A leucine on a strand, with arginines close by on either side, marked the site we are going to look at, where greasy and charged side chains lay together. It belonged to our target, a CheW-like domain-containing protein from Caulobacter.

Here is the target's sequence: MSKADASGGDGTGGLLDDARARAILAARTRRLAERRTAPEPETALEDVMLCQAGAGLLALPLAAIERVTPFEPRRLTPTGGRPGLLGLASVNGRLRRVLDLSRLTGSAPAAPDALGFVVALRGAGNLALRVDAAPGAAKIAREASGDAFEGGVRGVVAQGPGDLAGRTVTLLDLDDLVADHVSAALGARA

And here is the starting minibinder, 88 residues long: PSLRDQGLAIFQRILGFFLDPAAQRSPEKQRQVRQSLRELARFLRENPQMLDQQKEFMAEAKDYFLSDGMDDSWRLMEREVRKYVPEL

Predicted starting complex, target first:
Amino acid sequence: MSKADASGGDGTGGLLDDARARAILAARTRRLAERRTAPEPETALEDVMLCQAGAGLLALPLAAIERVTPFEPRRLTPTGGRPGLLGLASVNGRLRRVLDLSRLTGSAPAAPDALGFVVALRGAGNLALRVDAAPGAAKIAREASGDAFEGGVRGVVAQGPGDLAGRTVTLLDLDDLVADHVSAALGARA
Amino acid sequence: PSLRDQGLAIFQRILGFFLDPAAQRSPEKQRQVRQSLRELARFLRENPQMLDQQKEFMAEAKDYFLSDGMDDSWRLMEREVRKYVPEL
Repeated sequence: MSKADASGGDGTGGLLDDARARAILAARTRRLAERRTAPEPETALEDVMLCQAGAGLLALPLAAIERVTPFEPRRLTPTGGRPGLLGLASVNGRLRRVLDLSRLTGSAPAAPDALGFVVALRGAGNLALRVDAAPGAAKIAREASGDAFEGGVRGVVAQGPGDLAGRTVTLLDLDDLVADHVSAALGARA
Repeated sequence: PSLRDQGLAIFQRILGFFLDPAAQRSPEKQRQVRQSLRELARFLRENPQMLDQQKEFMAEAKDYFLSDGMDDSWRLMEREVRKYVPEL
């Protein structure tokens, strides 16, 4: 009989104390084993394109991106009327709505002649995003409790990769970001 | 520049006029769009294989105008383009 089961070692650990002690020890052992043998969730790395738009370091799902090209303001046909819509341009052979990511995420609009990039998106609506910079593809890990909002656009907090460790990146919910522009395009077709 | 890029550049100048009510009131801009429309007609006479791509551009522009509630502007553009290129 183990020392714990020999609770009669204290003179009061007779038969009742032995059964109770075993039950308590078994429960503690199960809790400890569950904590120690439960796999920690593996940190899932997501493939993203990192972007700079205004003050924000942002990420877009890499799978949603068709092409990234330099921004050429002369090739933009300006439009009026919608917040965040800069105009229409041909990107990768299609006439696309070009949205200002800085404006959509609550930063100041890009200057009309500023250097930048156009990120053409896959999917409905023939959309593209103008960004200030597109440093490149990366793998990032979401923070477990990190919902974020950039100017009313939903996102998830992640830590910066590699050389950007210690910086916070917002992984934008792309469907939320572009919803009004996709809905308008689908409505016109209907 | 490719023929697609050349055709798109002409189309975008025309599209810009019909997207801009202030330009539509400007005699100088009216002359410029007529020049661009004649240039489009010449481009398609010289490059008939590009007609399907210009039809594609017209369809994409229509989708934008109608989705943005600019039906009257689209009707004006369609009418003016068809004066020069009836096939579109």

All the structures and effects on binding came from computer prediction, and none from an experiment.

The binder met the target with two helices. On helix 1, Arg4 and Gln12 hydrogen-bonded to the target's backbone, while Leu8 and Leu15 supplied packing. On helix 4, Tyr64 lay against the target, and Asp63 and Asp68 paired with its arginines. Each design carried one mutation of the parent sequence, meaning the best binder up to that point.

We begin on helix 4 with F57Y, where the phenylalanine had no steady hold on the target. There was reason to expect that it made binding neither stronger nor weaker. The tyrosine reached the target's Leu95, to no evident benefit, and was not kept.

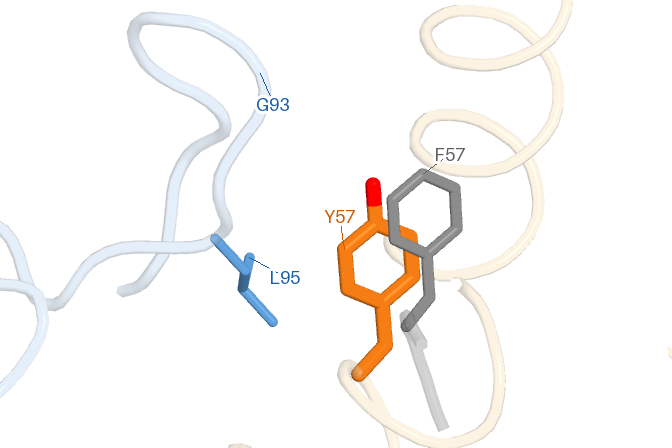
F57Y beside the target's Gly93 and Leu95, with the old side chain gray, the new one orange and target residues blue. Dashes in these pictures mark polar contacts in a single prediction; the text follows the consensus of the predictions, so the two can differ.

D63P replaced the aspartate paired with the target's Arg189. This variant was predicted to keep roughly the affinity of the parent sequence, which stayed in place. Proline rested on the target's Ala188, and new contacts from binder Arg4 and Asp5 to target Gly93 may have offset the lost salt bridge.

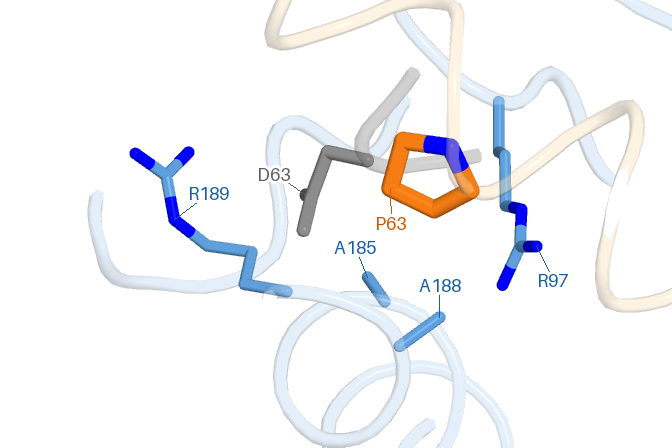
D63P with the target's Arg97, Ala188 and Arg189.

Next door, Y64E removed a ring that lay against the target's Leu88 and Arg97. For this binder, modelled association was disfavored relative to the parent sequence. No reliable pose emerged, perhaps because glutamate could not replace the ring's broad packing surface.

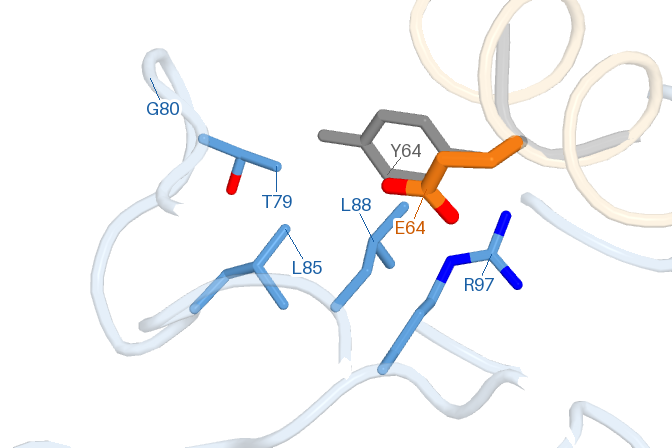
Y64E laid onto the parent pose, near the target's Leu88 and Arg97.

A61K lengthened a helix 4 alanine that just grazed the target's Leu95. If it were made, the prediction said, binding would probably be compromised. The binder could not be placed with confidence; a long, charged lysine may have fitted poorly so near that leucine.

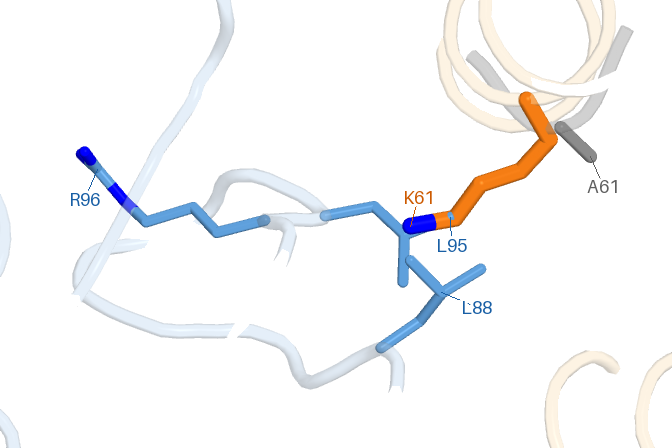
A61K laid onto the parent pose, near the target's Leu88, Leu95 and Arg96.

Over on helix 1, L19V shortened a leucine that brushed the target's Thr77, Pro78, Thr79 and Leu88. There was reason to expect stronger binding, and this design became the parent sequence. Valine settled against target Thr79, the binder shifted, and its Glu60 met target Arg94. The shorter side chain may have allowed a better seating.

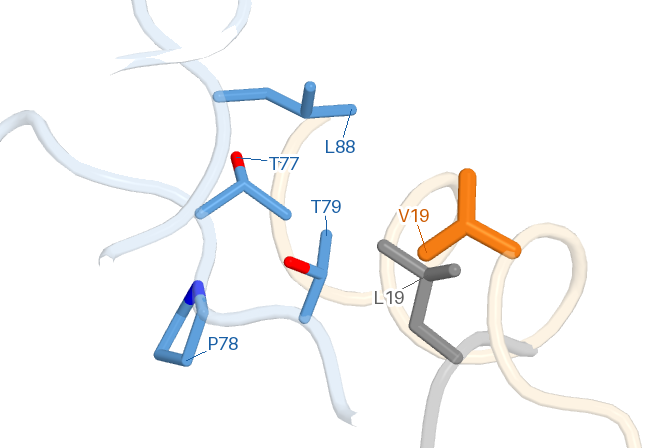
L19V with the target's Thr77, Pro78, Thr79 and Leu88.

With valine carried forward, S67L replaced a helix 4 serine that lightly touched the target's Asn126, Ala185 and Leu186. The variant was predicted to lose affinity. It had no dependable pose, and one possibility is that this spot suited only something small and uncharged.

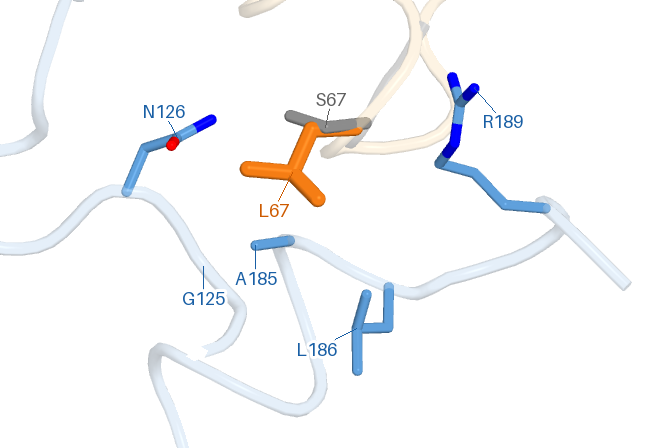
S67L laid onto the parent pose, near the target's Asn126, Ala185 and Leu186.

Q12R changed the helix 1 glutamine that leaned on the target's Arg75 and hydrogen-bonded to its backbone. For this binder, computed association was strongly disfavored relative to the parent sequence, and its placement was uncertain. Arginine plausibly spoiled the hydrogen bond while bringing positive charge toward the target's Arg74 and Arg75.

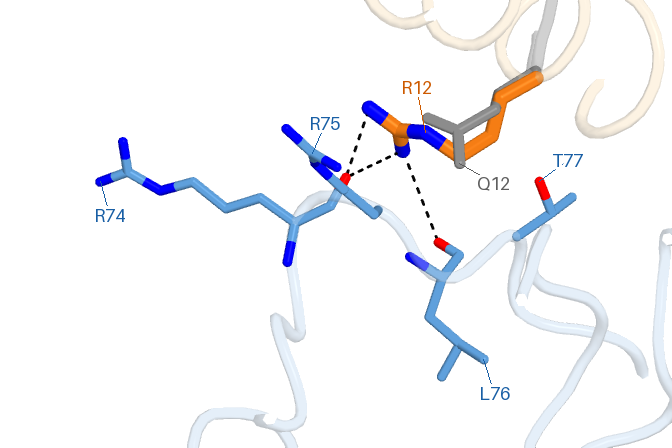
Q12R with the target's Arg74, Arg75, Leu76 and Thr77.

Y64R took us back to the binder's tyrosine, by now nestled against the target's Leu88, Leu95 and Arg97. Were it made, binding would be expected to suffer badly. No convincing pose was found. Both charges had now fared poorly here, suggesting that these leucines preferred an uncharged ring.

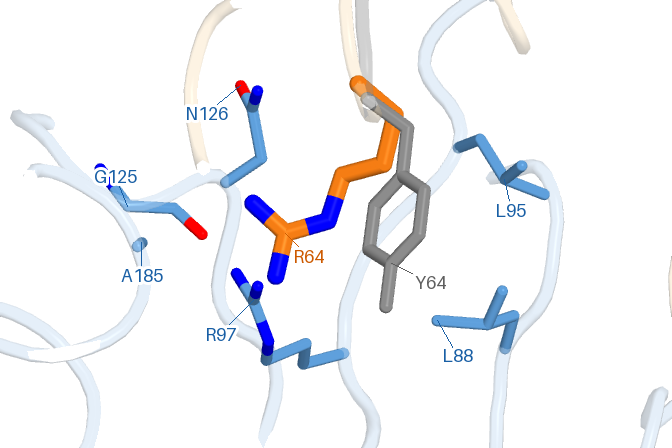
Y64R laid onto the parent pose, near the target's Leu88, Leu95 and Arg97.

S67D put a charge where serine skimmed the target's Asn126, Ala185 and Leu186. There was reason to expect that this weakened binding. Without a trustworthy pose the cause stayed open, though aspartate, like leucine, was larger than the serine it replaced.

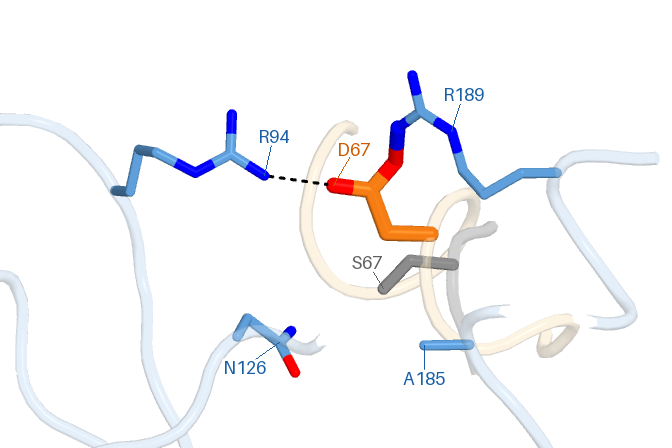
S67D with the target's Asn126, Ala185 and Arg189.

L66D changed a helix 4 leucine that made no lasting contact with the target. This variant was predicted to lose affinity. Aspartate made no such contact either, but binder Ser67 gained a hydrogen bond to target Asn126, and binder Glu60 came off target Arg94. The cost was probably indirect, since aspartate supports a helix less well than leucine.

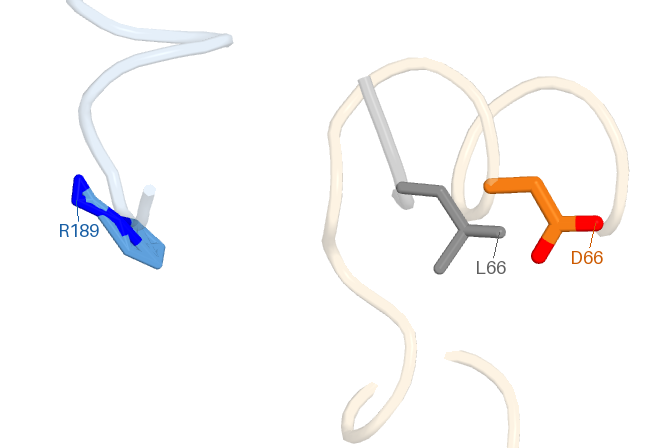
L66D with the target's Arg189.

D68P removed an aspartate that now formed a salt bridge with the target's Arg97 and rested on its Ala185. For the binder carrying it, modelled association was heavily disfavored, with no clear pose. Proline took away the charge and may also have distorted this part of helix 4.

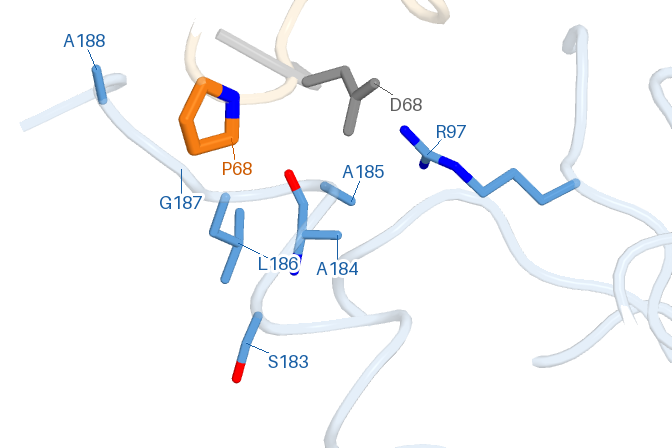
D68P laid onto the parent pose, near the target's Arg97 and Ala185.

E60D trimmed one carbon from a helix 4 glutamate that hydrogen-bonded to the target's Ser90 and lay against its Gly93 and Arg94. If it were made, the model suggested, binding would probably be improved, so it joined L19V in the parent sequence. Aspartate sat against the target's Arg94 and Leu95, forming a salt bridge with the former and hydrogen bonds to the latter's backbone and to target Asn126. The pose shifted too, bringing binder Leu8, Phe11 and Leu15 onto target Ser90, Leu95 and Leu88, respectively. Those gains apparently outweighed binder Tyr64 leaving Leu95 and binder Asp68 losing its bridge to Arg97.

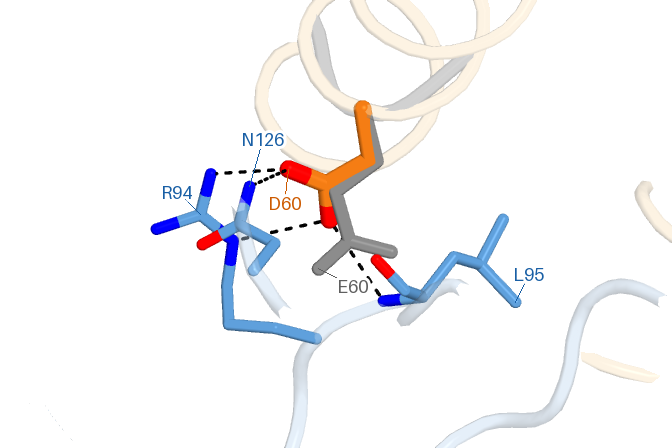
E60D with the target's Arg94, Leu95 and Asn126, the old binder laid onto the new pose.

F57Q revisited the binder's phenylalanine, which in this pose pressed on the target's Leu95. The variant was predicted to lose a great deal of affinity. Glutamine only grazed target Ser90 and Leu95, and binder Phe11 and Val19 lost their packing, despite gains at Leu15 and Asp68. Since tyrosine had been tolerated, albeit in an earlier pose, the aromatic ring seemed to be what mattered.

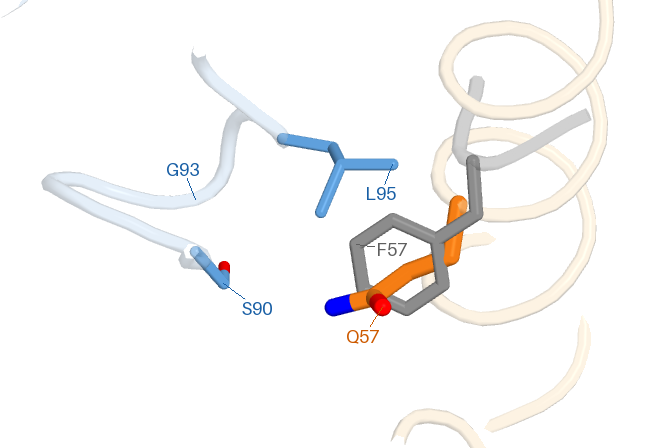
F57Q with the target's Ser90, Gly93 and Leu95.

On helix 1, L8Y replaced a leucine resting on the target's Ser90. There was reason to expect much stronger binding, and the mutation entered the parent sequence. Tyrosine lay against target Arg75, Ala89 and Ser90, hydrogen-bonding to the backbones of Arg75 and Ser90. Binder Gln12 added bonds to the target backbone at Arg74 and Leu76, and binder Leu15 took over target Leu95 from Phe11 and Phe57, while Val19 left target Thr79. A ring tipped with a hydroxyl probably suited this spot because it could tie two stretches of the target together.

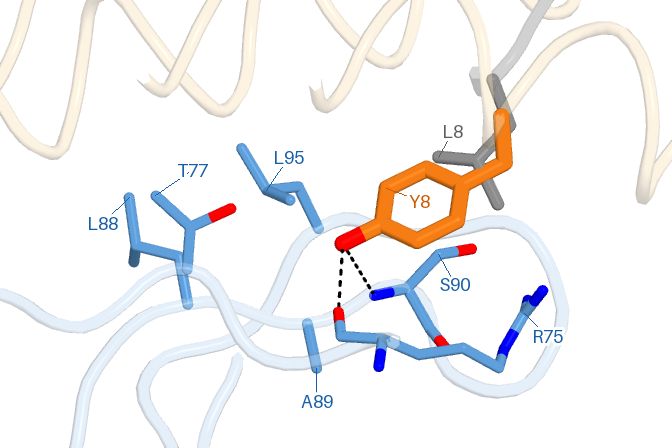
L8Y with the target's Arg75, Ala89 and Ser90.

E56Q neutralized a helix 4 glutamate paired with the target's Arg94. For this binder, predicted association was on par with the parent sequence, which was retained. Glutamine still leaned on Arg94, and binder Asp60 may have supplied enough negative charge there.

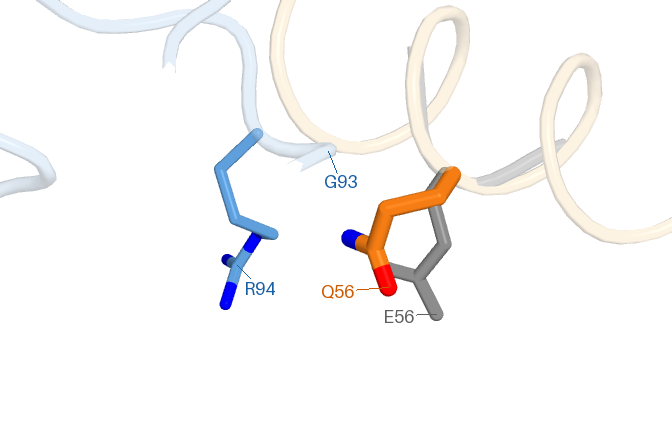
E56Q with the target's Gly93 and Arg94.

D63G stripped away a side chain that by now only brushed the target's Arg97, Ala188 and Arg189. Were it made, binding would be expected to stay about the same, and it was not adopted. Glycine remained at the fringe of Arg97 and Ala188; as with proline, the aspartate seemed dispensable.

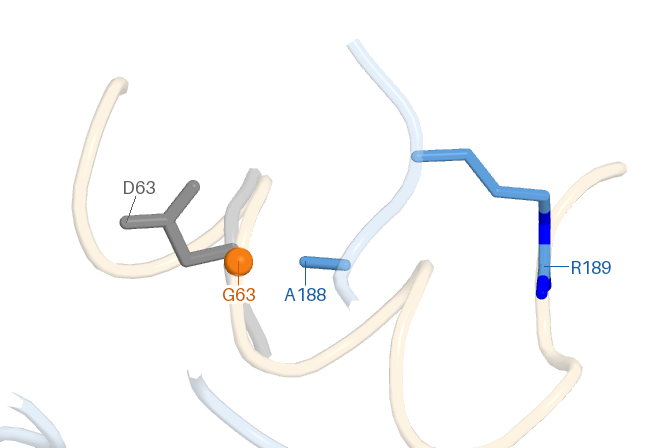
D63G with the target's Ala188 and Arg189.

So the best design combined L8Y, L19V and E60D. It was predicted to bind far better than the start, with a confidently modelled interface.

Here is its sequence: PSLRDQGYAIFQRILGFFVDPAAQRSPEKQRQVRQSLRELARFLRENPQMLDQQKEFMADAKDYFLSDGMDDSWRLMEREVRKYVPEL

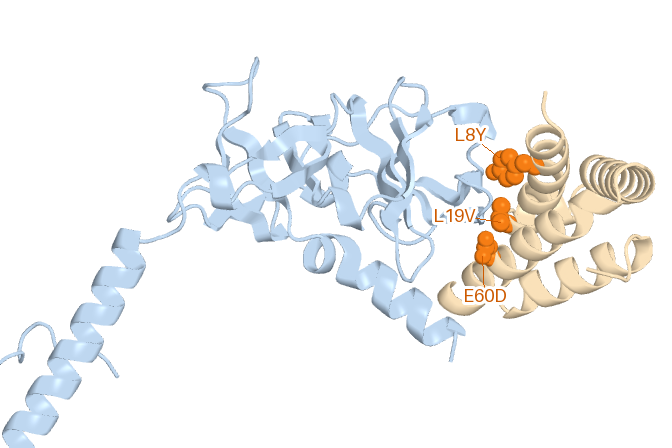
The final complex, with the target pale blue, the binder pale orange and side chains that differ from the start as orange spheres.

What, then, did this target want from a binder? On helix 1, the predictions favored side chains that could both pack and hydrogen-bond to its backbone: Tyr8, spanning target Arg75 and Ser90, and Gln12, along target Arg74 to Leu76. Binder Leu15 covered the target's Leu88 and Leu95, and valine was preferred to leucine at 19, although its own contact did not persist.

On helix 4, they favored aromatic rings at 57 and 64, finally resting on target Ser90 and on target Thr79 and Leu88, respectively. They also favored a short acid at 60, facing target Arg94, Leu95 and Asn126, a small serine at 67, and an aspartate at 68, which ended up paired with target Arg82. The charges at binder positions 56 and 63 mattered little.

What the predictions advised against was arginine at 12, glutamine at 57, lysine at 61, either charge at 64, aspartate at 66, larger side chains at 67 and proline at 68. Even on a surface this rich in arginine, an acid was expected to help only where its position and reach suited the target.